The target is the periplasmic divalent cation tolerance protein, CutA, a bacterial protein named for its link to metal tolerance.

Target sequence: MSFIAVYVTHPSNEEAKKICDILLNKKLIACYNLFPVENAYWWNGNIENSSETVSILKTAKWNWGKLKNEIKVIHSYKIPCIMKIEVEANEEYESWINETII

The binder is a nanobody, a single antibody domain that reaches its target mainly through three loops, CDR1, CDR2 and CDR3. Residues are numbered sequentially along each chain shown, not by an antibody scheme.

Starting binder sequence: DVQLVESGGGSVQAGGSLRLSCAASGRTSDIWSMAWFRQAPGKEREFVVAIYLRLGITSYADSVKGRFTISVDNAKDTVYLQMNSLKPEDTAVYYCAAELRRIFPTEVEVYWGLGTQVTVSS

Here is the predicted structure of the unmutated complex.
């Protein structure tokens, strides 16, 4: 049974870890990965550059709504990037994700 | 757009206690975190403690763990710093800071109070 990877951006690694640990402890996610990124975006007519930390959150498909809403509440961004990516993986990993998120 | 007013500073003997207050007004619903920093004479401003209101988490500098406690009264938009077992090295101007939620990574809104003096004599 497939699962979802949820891509979320954060202003720093420290803040990302705080948020992800809360989500993990609540069993809203089975696991997470963090990695640094360089980004660029349009702001006030200019291209801005900065650095962020991305979290990849892995959870069951049915948990999307609850996870998204919790992130919106606790995130330091007013409009956080929260993207759902449907994932097919090796069967034993899919089973582990779905069994963990009960 | 956020105003922070510290109070409760003063002089105390080593081993004593003080309670600092920081009252926030203005766009207080946008506040994501509240923090205390301190600056001793001739030194750089240093982090003391933060509370992340939406996360329900606190983070303390190692030098104050076990002696200082931050708390919040959401009804009054006020944070408190209970300082126990005070040492001469705790002597500093203590500043309250508030970080607001932001839309984009480069939009950083941090507001500072004017500070309150804490003096610990031996």
């Amino acid at each position: 049974m497939s699962f979802i990877a949820v891509y979320v951006t954060h202003p720093s690694n420290e803040e990302a870890k705080k948020i992800c640990d809360i989500l993990l402890n609540k069993k809203l996610i089975a696991c997470y990965n963090l990695f640094p990124v360089e980004n660029a975006y349009w702001w006030n007519g200019n291209i801005e550059n900065s650095s962020e930390t991305v979290s990849i959150l892995k959870t069951a498909k049915w948990n999307w709504g609850k996870l998204k809403n919790e992130i919106k509440v606790i995130h330091s961004y007013k409009i956080p990037c929260i993207m759902k990516i449907e994932v097919e993986a090796n069967e034993e990993y899919e089973s582990w994700i779905n069994e963990t998120i009960i | 757009d956020v105003q922070l007013v510290e109070s409760g500073g003063g002089s105390v003997q080593a081993g004593g206690s003080l309670r600092l207050s920081c009252a926030a007004s203005g766009r207080t619903s946008d506040i994501w975190s509240m923090a205390w920093f301190r600056q001793a004479p001739g030194k750089e401003r240093e982090f003391v403690v933060a509370i992340y209101l939406r996360l329900g988490i606190t983070s303390y500098a190692d030098s104050v763990k076990g002696r200082f406690t931050i708390s919040v009264d959401n009804a009054k938009d006020t944070v408190y710093l209970q300082m126990n077992s005070l040492k001469p090295e705790d002597t500093a101007v203590y500043y309250c800071a508030a970080e607001l939620r932001r839309i984009f990574p480069t939009e950083v809104e941090v507001y500072w109070g004017l500070g309150t003096q804490v003096t610990v004599s031996s």

The site on the target combines a helical face (Glu15, Lys18, Ile19, Ile22, and Lys72 to Ile74), strand residues (Asn39, Tyr41, Trp43, Ser50, Glu52) and loops (Pro11, and His75 to Ile79). It therefore offers lysines, greasy patches, aromatic rings and exposed backbone. Every structure and outcome below is computed by a prediction model; none has been measured in an assay.

The starting binder is the first "current lead". A change is carried forward only when its design replaces that lead.

## Design 1: position 105

Q: In CDR3, Pro105 packs against the target's Tyr41 and Glu52. What does proline 105 to tryptophan do?

A: It scores level with the current lead, which stays as it was. Trp105 keeps Tyr41 and swaps Glu52 for Trp43. Meanwhile binder Thr106 loses a hydrogen bond to Tyr41, and Ile103 loses its contact with Lys78. The added aromatic contact may simply offset those losses.

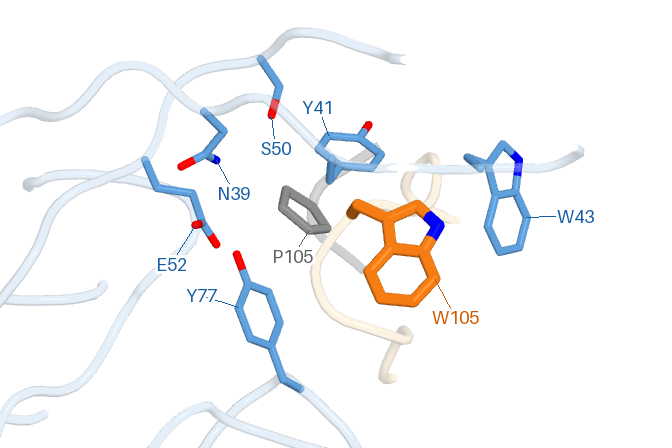
Close-up of proline 105 to tryptophan, with the old side chain in gray, the new one in orange and target residues including Tyr41, Trp43 and Glu52 in blue. These views use one predicted model apiece and draw its polar contacts as dashes; a bond that most other predictions lack is treated as absent in the text.

## Design 2: positions 30, 52, 57 and 101

Q: Four changes arrive together: aspartate 30 to serine, tyrosine 52 to tryptophan, isoleucine 57 to serine and arginine 101 to threonine. Asp30 forms a salt bridge with the target's Lys78, Tyr52 packs on Lys18, and Ile57 on Ile22. Arg101 hydrogen-bonds to the backbone of Lys72, His75 and Tyr77. Does the binder tolerate all this?

A: The predicted loss is large, and the lead is kept. The model no longer places the binder reliably, so there are no new contacts to read. Losing the charges of Asp30 and Arg101 is a likely factor, but the four effects can't be separated.

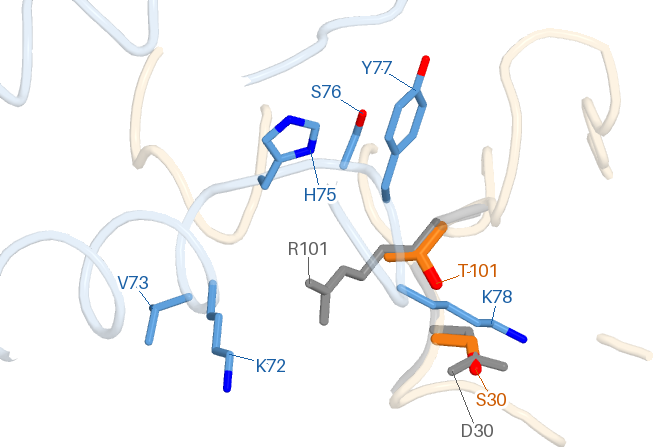
Close-up of arginine 101 to threonine and aspartate 30 to serine, with target residues including Lys72, His75, Tyr77 and Lys78.

## Design 3: positions 30 and 102

Q: Aspartate 30 to asparagine keeps the side chain's size but removes the charge that pairs with Lys78. Arginine 102 to histidine alters a CDR3 residue that packs on the target's Pro11 and Tyr77, and whose backbone bonds to that of Ser76 and Lys78. What follows?

A: This design scores far below the current lead, which remains in place. No dependable placement emerges. Neutral Asn30 can't form a salt bridge with Lys78, which may contribute, though the share owed to His102 is unknown.

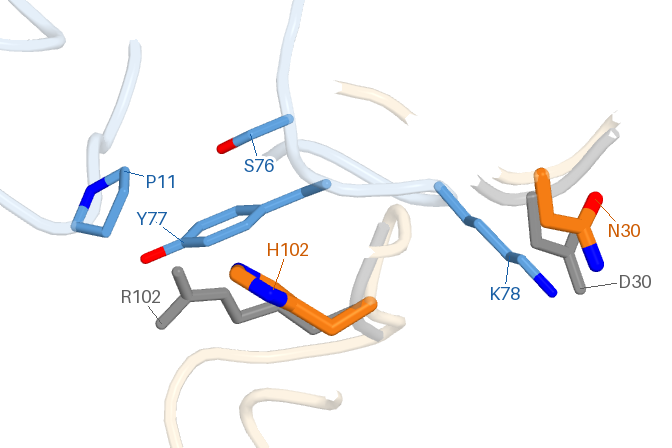
Close-up of arginine 102 to histidine and aspartate 30 to asparagine, with target residues Pro11, Ser76, Tyr77 and Lys78.

## Design 4: positions 30 and 107

Q: Now aspartate 30 to threonine again touches the partner of Lys78, while glutamate 107 to aspartate shortens an acidic CDR3 side chain that packs on the target's Trp43. Is the pair acceptable?

A: Predicted binding is weaker, though the drop is less severe than in the previous design, and the lead is unchanged. The pose is again too uncertain to show contacts. Thr30 has no charge to offer Lys78, a plausible cause that this pairing can't prove.

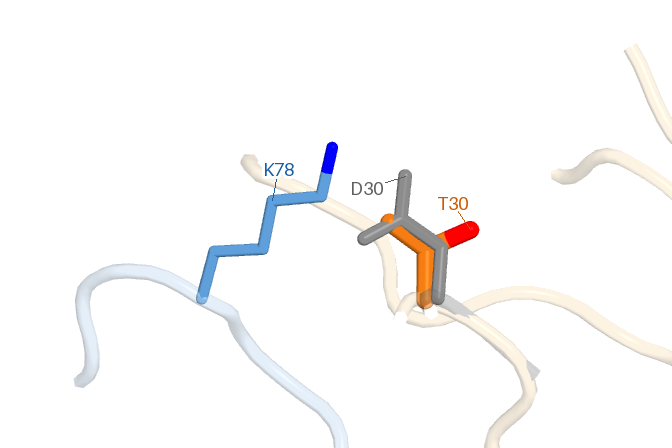
Close-up of aspartate 30 to threonine beside the target's Lys78.

## Design 5: positions 32 and 103

Q: In CDR1, Trp32 packs on the target's Glu15, His75 and Ser76; in CDR3, Ile103 rests on Lys78. What happens with tryptophan 32 to tyrosine and isoleucine 103 to glutamate?

A: Together they are predicted to boost binding, and this design becomes the current lead. Tyr32 gives up Glu15 but keeps His75 and Ser76, and hydrogen-bonds to the backbone of Ile74. Glu103 forms a salt bridge with Lys78 and packs on Trp43. Opposite charge probably suits Lys78 better than a greasy side chain does, though the gain belongs to the pair.

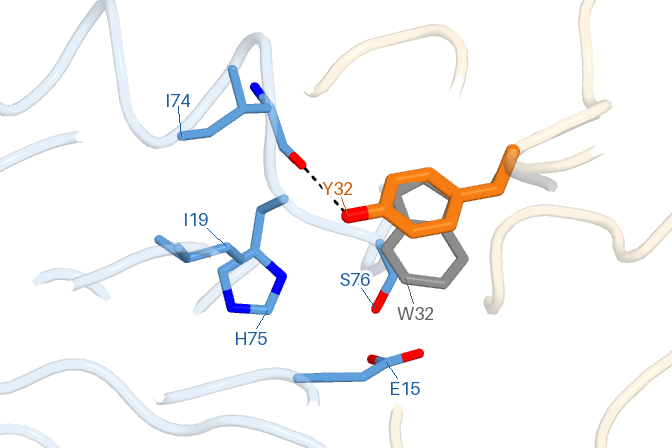
Close-up of tryptophan 32 to tyrosine, with target residues including Glu15, Ile74, His75 and Ser76.

## Design 6: positions 102 and 105

Q: In the new lead, Arg102 still packs on Pro11 and Tyr77, while Pro105 packs on Tyr41, Glu52 and Tyr77 and its backbone bonds to Tyr41. Can arginine 102 to threonine and proline 105 to serine stand in?

A: The pair is predicted to be very harmful, so the lead holds. The model finds no trustworthy arrangement. Both replacements are small and polar, which probably leaves less surface to pack, but the blame can't be divided.

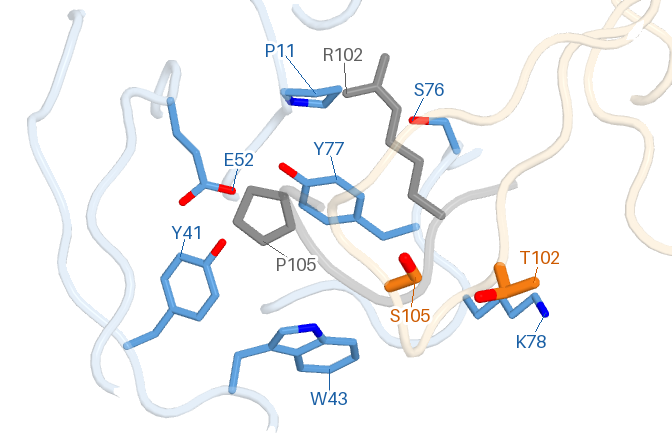
Close-up of arginine 102 to threonine and proline 105 to serine, laid onto the earlier design's pose, with target residues including Pro11, Tyr41, Glu52 and Tyr77.

## Design 7: positions 32 and 105

Q: Tyrosine 32 to threonine removes the ring that packs on His75 and Ser76, along with the hydrogen bond to Ile74's backbone. Proline 105 to phenylalanine adds a ring near Tyr41. Does one make up for the other?

A: It doesn't: the design scores far below the lead, which is retained. With no settled pose, contacts offer no explanation. The missing Tyr32 ring is a reasonable suspect, but Phe105 is not cleared.

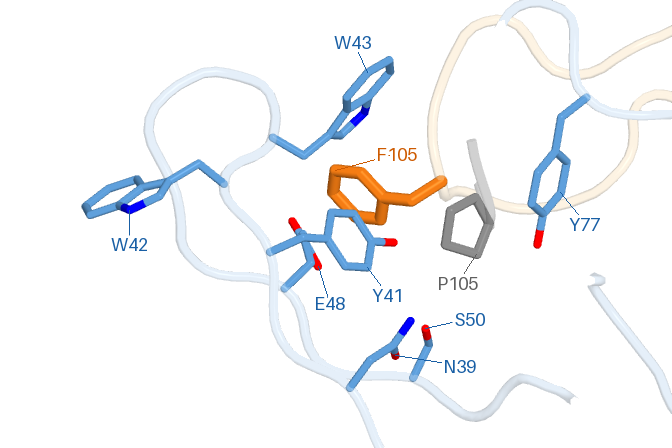
Close-up of proline 105 to phenylalanine, laid onto the earlier design's pose, with target residues including Tyr41, Trp43 and Tyr77.

## Design 8: position 106

Q: Thr106, in CDR3, packs on the target's Trp43. What if threonine 106 to leucine is the only change?

A: A predicted gain, and a new current lead. Leu106 still packs on Trp43; nearby, Phe104 picks up Glu52 and Tyr77, while Arg102 loses Pro11. A larger, greasier side chain likely suits the tryptophan better, and here the credit does go to a single change.

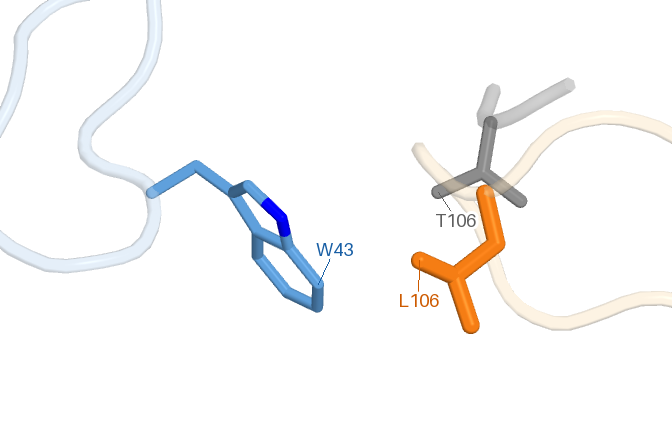
Close-up of threonine 106 to leucine against the target's Trp43.

## Design 9: positions 52, 103, 104 and 105

Q: Phe104 now packs on Tyr41, Glu52 and Tyr77, Pro105 on Tyr41 and Trp43, Glu103 on Lys78, and Tyr52 on Lys18. How do tyrosine 52 to tryptophan, glutamate 103 to aspartate, phenylalanine 104 to alanine and proline 105 to isoleucine fare together?

A: They score below the lead, which stays. Trp52 and Ile105 keep their predecessors' contacts. Asp103 has no steady contact, and Ala104 retains only Tyr77. The lost bulk at 104 and shorter reach at 103 may both matter.

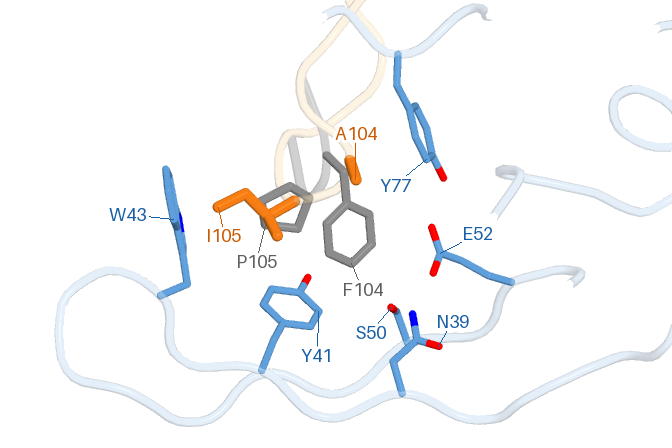
Close-up of phenylalanine 104 to alanine and proline 105 to isoleucine, with target residues including Tyr41, Trp43, Glu52 and Tyr77.

## Design 10: positions 32, 101, 104 and 106

Q: Consider tyrosine 32 to alanine, arginine 101 to lysine, phenylalanine 104 to valine and leucine 106 to isoleucine. They affect the contacts with His75 and Ser76, the hydrogen bonds to the backbone of Lys72, His75 and Tyr77, the packing on Tyr41, and the packing on Trp43. Are these milder swaps safe?

A: Predicted binding is far weaker, and the lead survives. The binder has no reliable placement. Two aromatic rings are gone, and lysine keeps arginine's charge but has fewer hydrogen-bonding groups; either could contribute.

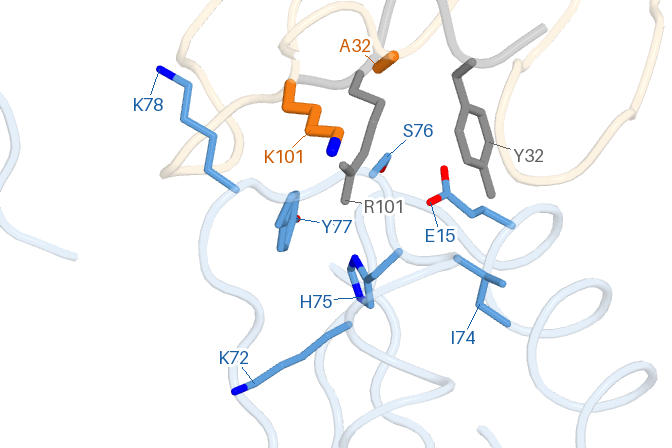
Close-up of arginine 101 to lysine and tyrosine 32 to alanine, with target residues including Lys72, Ile74, His75 and Tyr77.

## Design 11: positions 32, 101, 102 and 105

Q: Next come tyrosine 32 to leucine, arginine 101 to histidine, arginine 102 to phenylalanine and proline 105 to asparagine. Tyr32 and Arg101 hold the backbone from Lys72 to Tyr77, Arg102 packs on Tyr77, and Pro105 on Tyr41 and Trp43. What is the result?

A: Another large predicted loss, leaving the lead untouched. No pose can be trusted. Replacing both arginines removes long, charged side chains, a likely part of the problem, but four changes at once hide the individual effects.

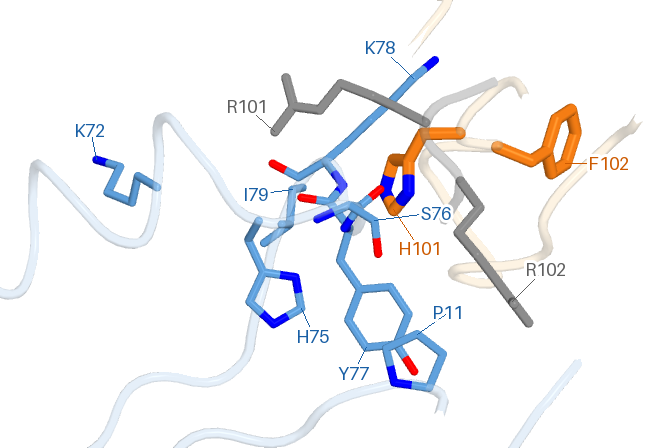
Close-up of arginine 101 to histidine and arginine 102 to phenylalanine, laid onto the earlier design's pose, with target residues including Lys72, His75, Tyr77 and Lys78.

## Design 12: positions 27 and 57

Q: Arg27, in CDR1, sits near Lys78, like charge beside like. Ile57, in CDR2, packs on Lys18. Would arginine 27 to glutamate and isoleucine 57 to aspartate, two acids near two lysines, be an improvement?

A: The design scores below the lead, which is kept. Neither acid makes a steady contact, although Arg101 gains Ser76. Lost packing by Ile57 may cost something, but the contacts don't explain the result fully: opposite charge nearby is not enough by itself.

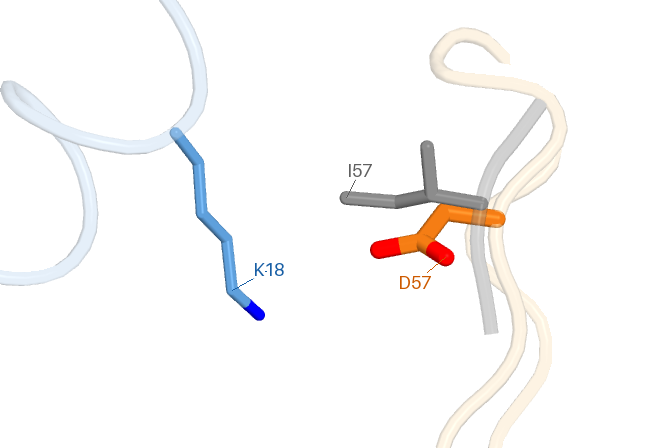
Close-up of isoleucine 57 to aspartate beside the target's Lys18.

## Design 13: positions 30, 57, 101 and 104

Q: Aspartate 30 to lysine reverses the charge facing Lys78. Isoleucine 57 to tyrosine alters the contact with Lys18, arginine 101 to phenylalanine removes the hydrogen bonds to the target's backbone, and phenylalanine 104 to glutamate puts a charge near Tyr41, Glu52 and Tyr77. Can the interface adapt?

A: The set is predicted to be severely harmful, and the lead stands. No usable pose appears. Lys30 facing Lys78, and Glu104 near Glu52, would set like charges together, a probable but unseparated cause.

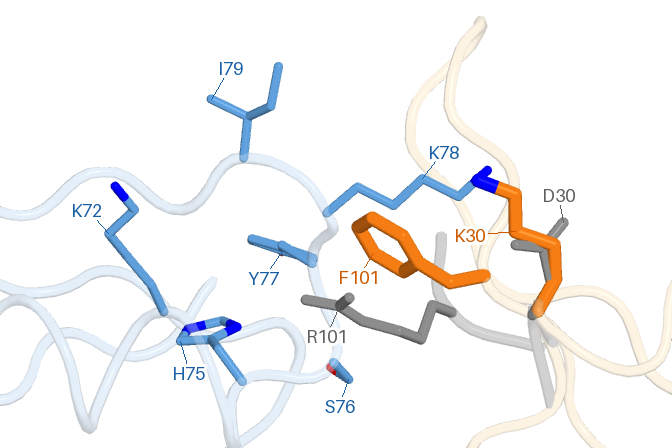
Close-up of arginine 101 to phenylalanine and aspartate 30 to lysine, laid onto the earlier design's pose, with target residues including Lys72, His75, Tyr77 and Lys78.

## Design 14: positions 104 to 107

Q: A whole stretch of CDR3 changes: phenylalanine 104 to tyrosine, proline 105 to tryptophan, leucine 106 to methionine and glutamate 107 to glycine. The first three pack around Tyr41 and Trp43; Glu107 has no steady contact. What does the new stretch do?

A: It scores above the lead and takes its place. Tyr104 moves to Trp43 and Ile79. Trp105 packs on Tyr41, Glu52 and Tyr77 and hydrogen-bonds to Tyr41, while Met106 touches Tyr41 and Trp43. Glu103 regains its salt bridge with Lys78. Large aromatic and greasy side chains seem to suit this ringed surface, but the gain belongs to the group.

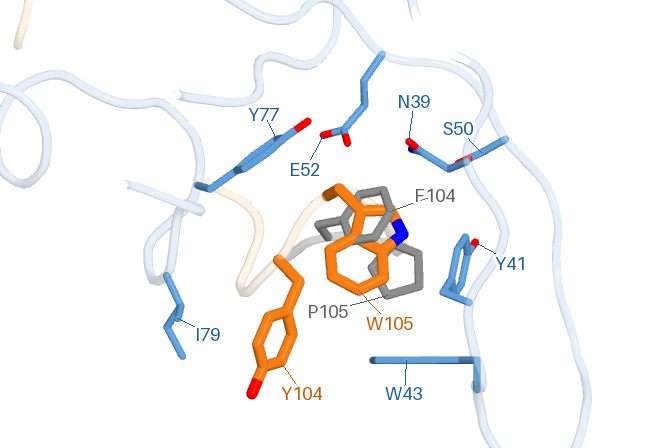
Close-up of phenylalanine 104 to tyrosine and proline 105 to tryptophan, with target residues including Tyr41, Trp43, Tyr77 and Ile79.

## Design 15: position 101

Q: Arg101 hydrogen-bonds to the backbone of Lys72, His75 and Tyr77 and packs on Ser76 and Lys78. What does arginine 101 to leucine, alone, reveal?

A: Predicted binding is far weaker, so the lead remains. Leu101 still packs on Ser76 and Lys78, but all three hydrogen bonds vanish, and Glu103 loses Ile79. Since the packing survives, the missing polar bonds are the likeliest reason.

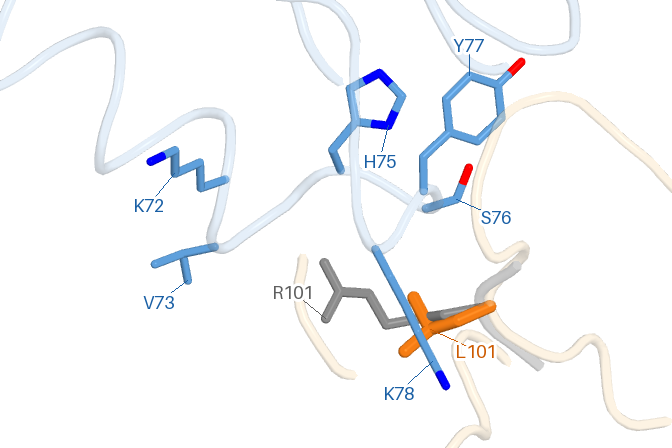
Close-up of arginine 101 to leucine, with target residues including Lys72, His75, Ser76 and Tyr77.

## Design 16: positions 54 and 104

Q: Arg54, in CDR2, hydrogen-bonds to the backbone of Val73, and Tyr104 packs on Trp43 and Ile79. How do arginine 54 to tyrosine and tyrosine 104 to arginine compare?

A: They fall far below the lead, which is unchanged. Tyr54 only grazes Val73 and Ile74, and Arg104 has marginal contact with Tyr77 and Ile79. Glu103 also loses its backbone bonds to Lys78 and Ile79. New hydrogen bonds from Tyr52 to Lys18 and Arg101 to Val73 evidently don't compensate, perhaps because an aromatic contact with Trp43 is gone.

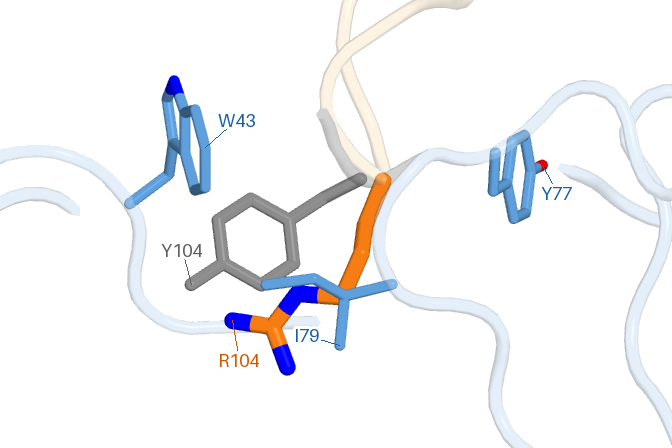
Close-up of tyrosine 104 to arginine, with target residues Trp43, Tyr77 and Ile79.

## Design 17: positions 32 and 101

Q: Tyrosine 32 to glutamine keeps a polar group near Ile74, His75 and Ser76 but drops the ring. Arginine 101 to phenylalanine gives up the hydrogen bonds to Lys72, His75 and Tyr77. Does the lead yield?

A: No, the predicted loss is large. The pose is unreliable, so contacts can't be compared. Phe101 can't replace arginine's side-chain hydrogen bonds, which fits the loss, though Gln32 may share in it.

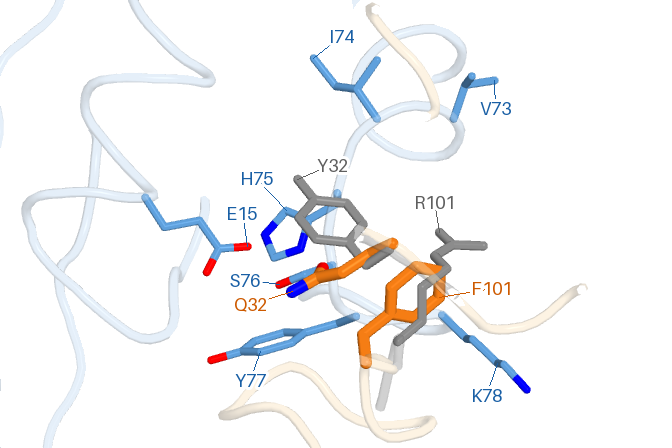
Close-up of arginine 101 to phenylalanine and tyrosine 32 to glutamine, laid onto the earlier design's pose, with target residues including Ile74, His75, Tyr77 and Lys78.

## What this target wants

The overall best is Design 14, which scores far above the starting binder, with a predicted interface of moderate confidence.

Final binder sequence: DVQLVESGGGSVQAGGSLRLSCAASGRTSDIYSMAWFRQAPGKEREFVVAIYLRLGITSYADSVKGRFTISVDNAKDTVYLQMNSLKPEDTAVYYCAAELRREYWMGVEVYWGLGTQVTVSS

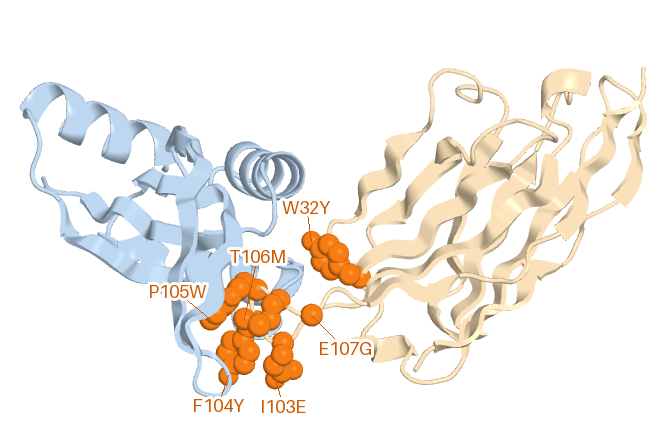
The whole final complex, with the target in pale blue, the binder in pale orange and the side chains that differ from the start as orange spheres.

The predictions favor a CDR3 that does most of the work. Position 101 wants arginine, whose side chain reaches the target's backbone at Lys72, His75 and Tyr77; leucine alone is costly, and every other replacement sits in a losing set. Arg102 is best kept too, though it was only ever changed alongside others.

Near Lys78, acids at 30 and 103 look favorable. Every set that replaces Asp30 loses, and Glu103 arrives in a gaining pair, but Design 12 warns that adding acids near lysines is no guarantee.

Against Tyr41, Trp43 and Tyr77, positions 104 to 106 favor bulk: an aromatic at 104, tryptophan at 105, and leucine or methionine at 106. Only leucine's gain over threonine is isolated. Tryptophan 105 is neutral alone in the starting binder, and other bulky residues there appear in losing sets, so size alone is not enough.

At 32, tyrosine is the best-supported choice; small, greasy or polar non-aromatic replacements all fall in losing sets. In CDR2, the predictions favor keeping Arg54 for Val73's backbone and Ile57 for Lys18, with less certainty. What to avoid, above all, is trading Arg101 for a side chain that can't make its hydrogen bonds, or placing positive charge against Lys78.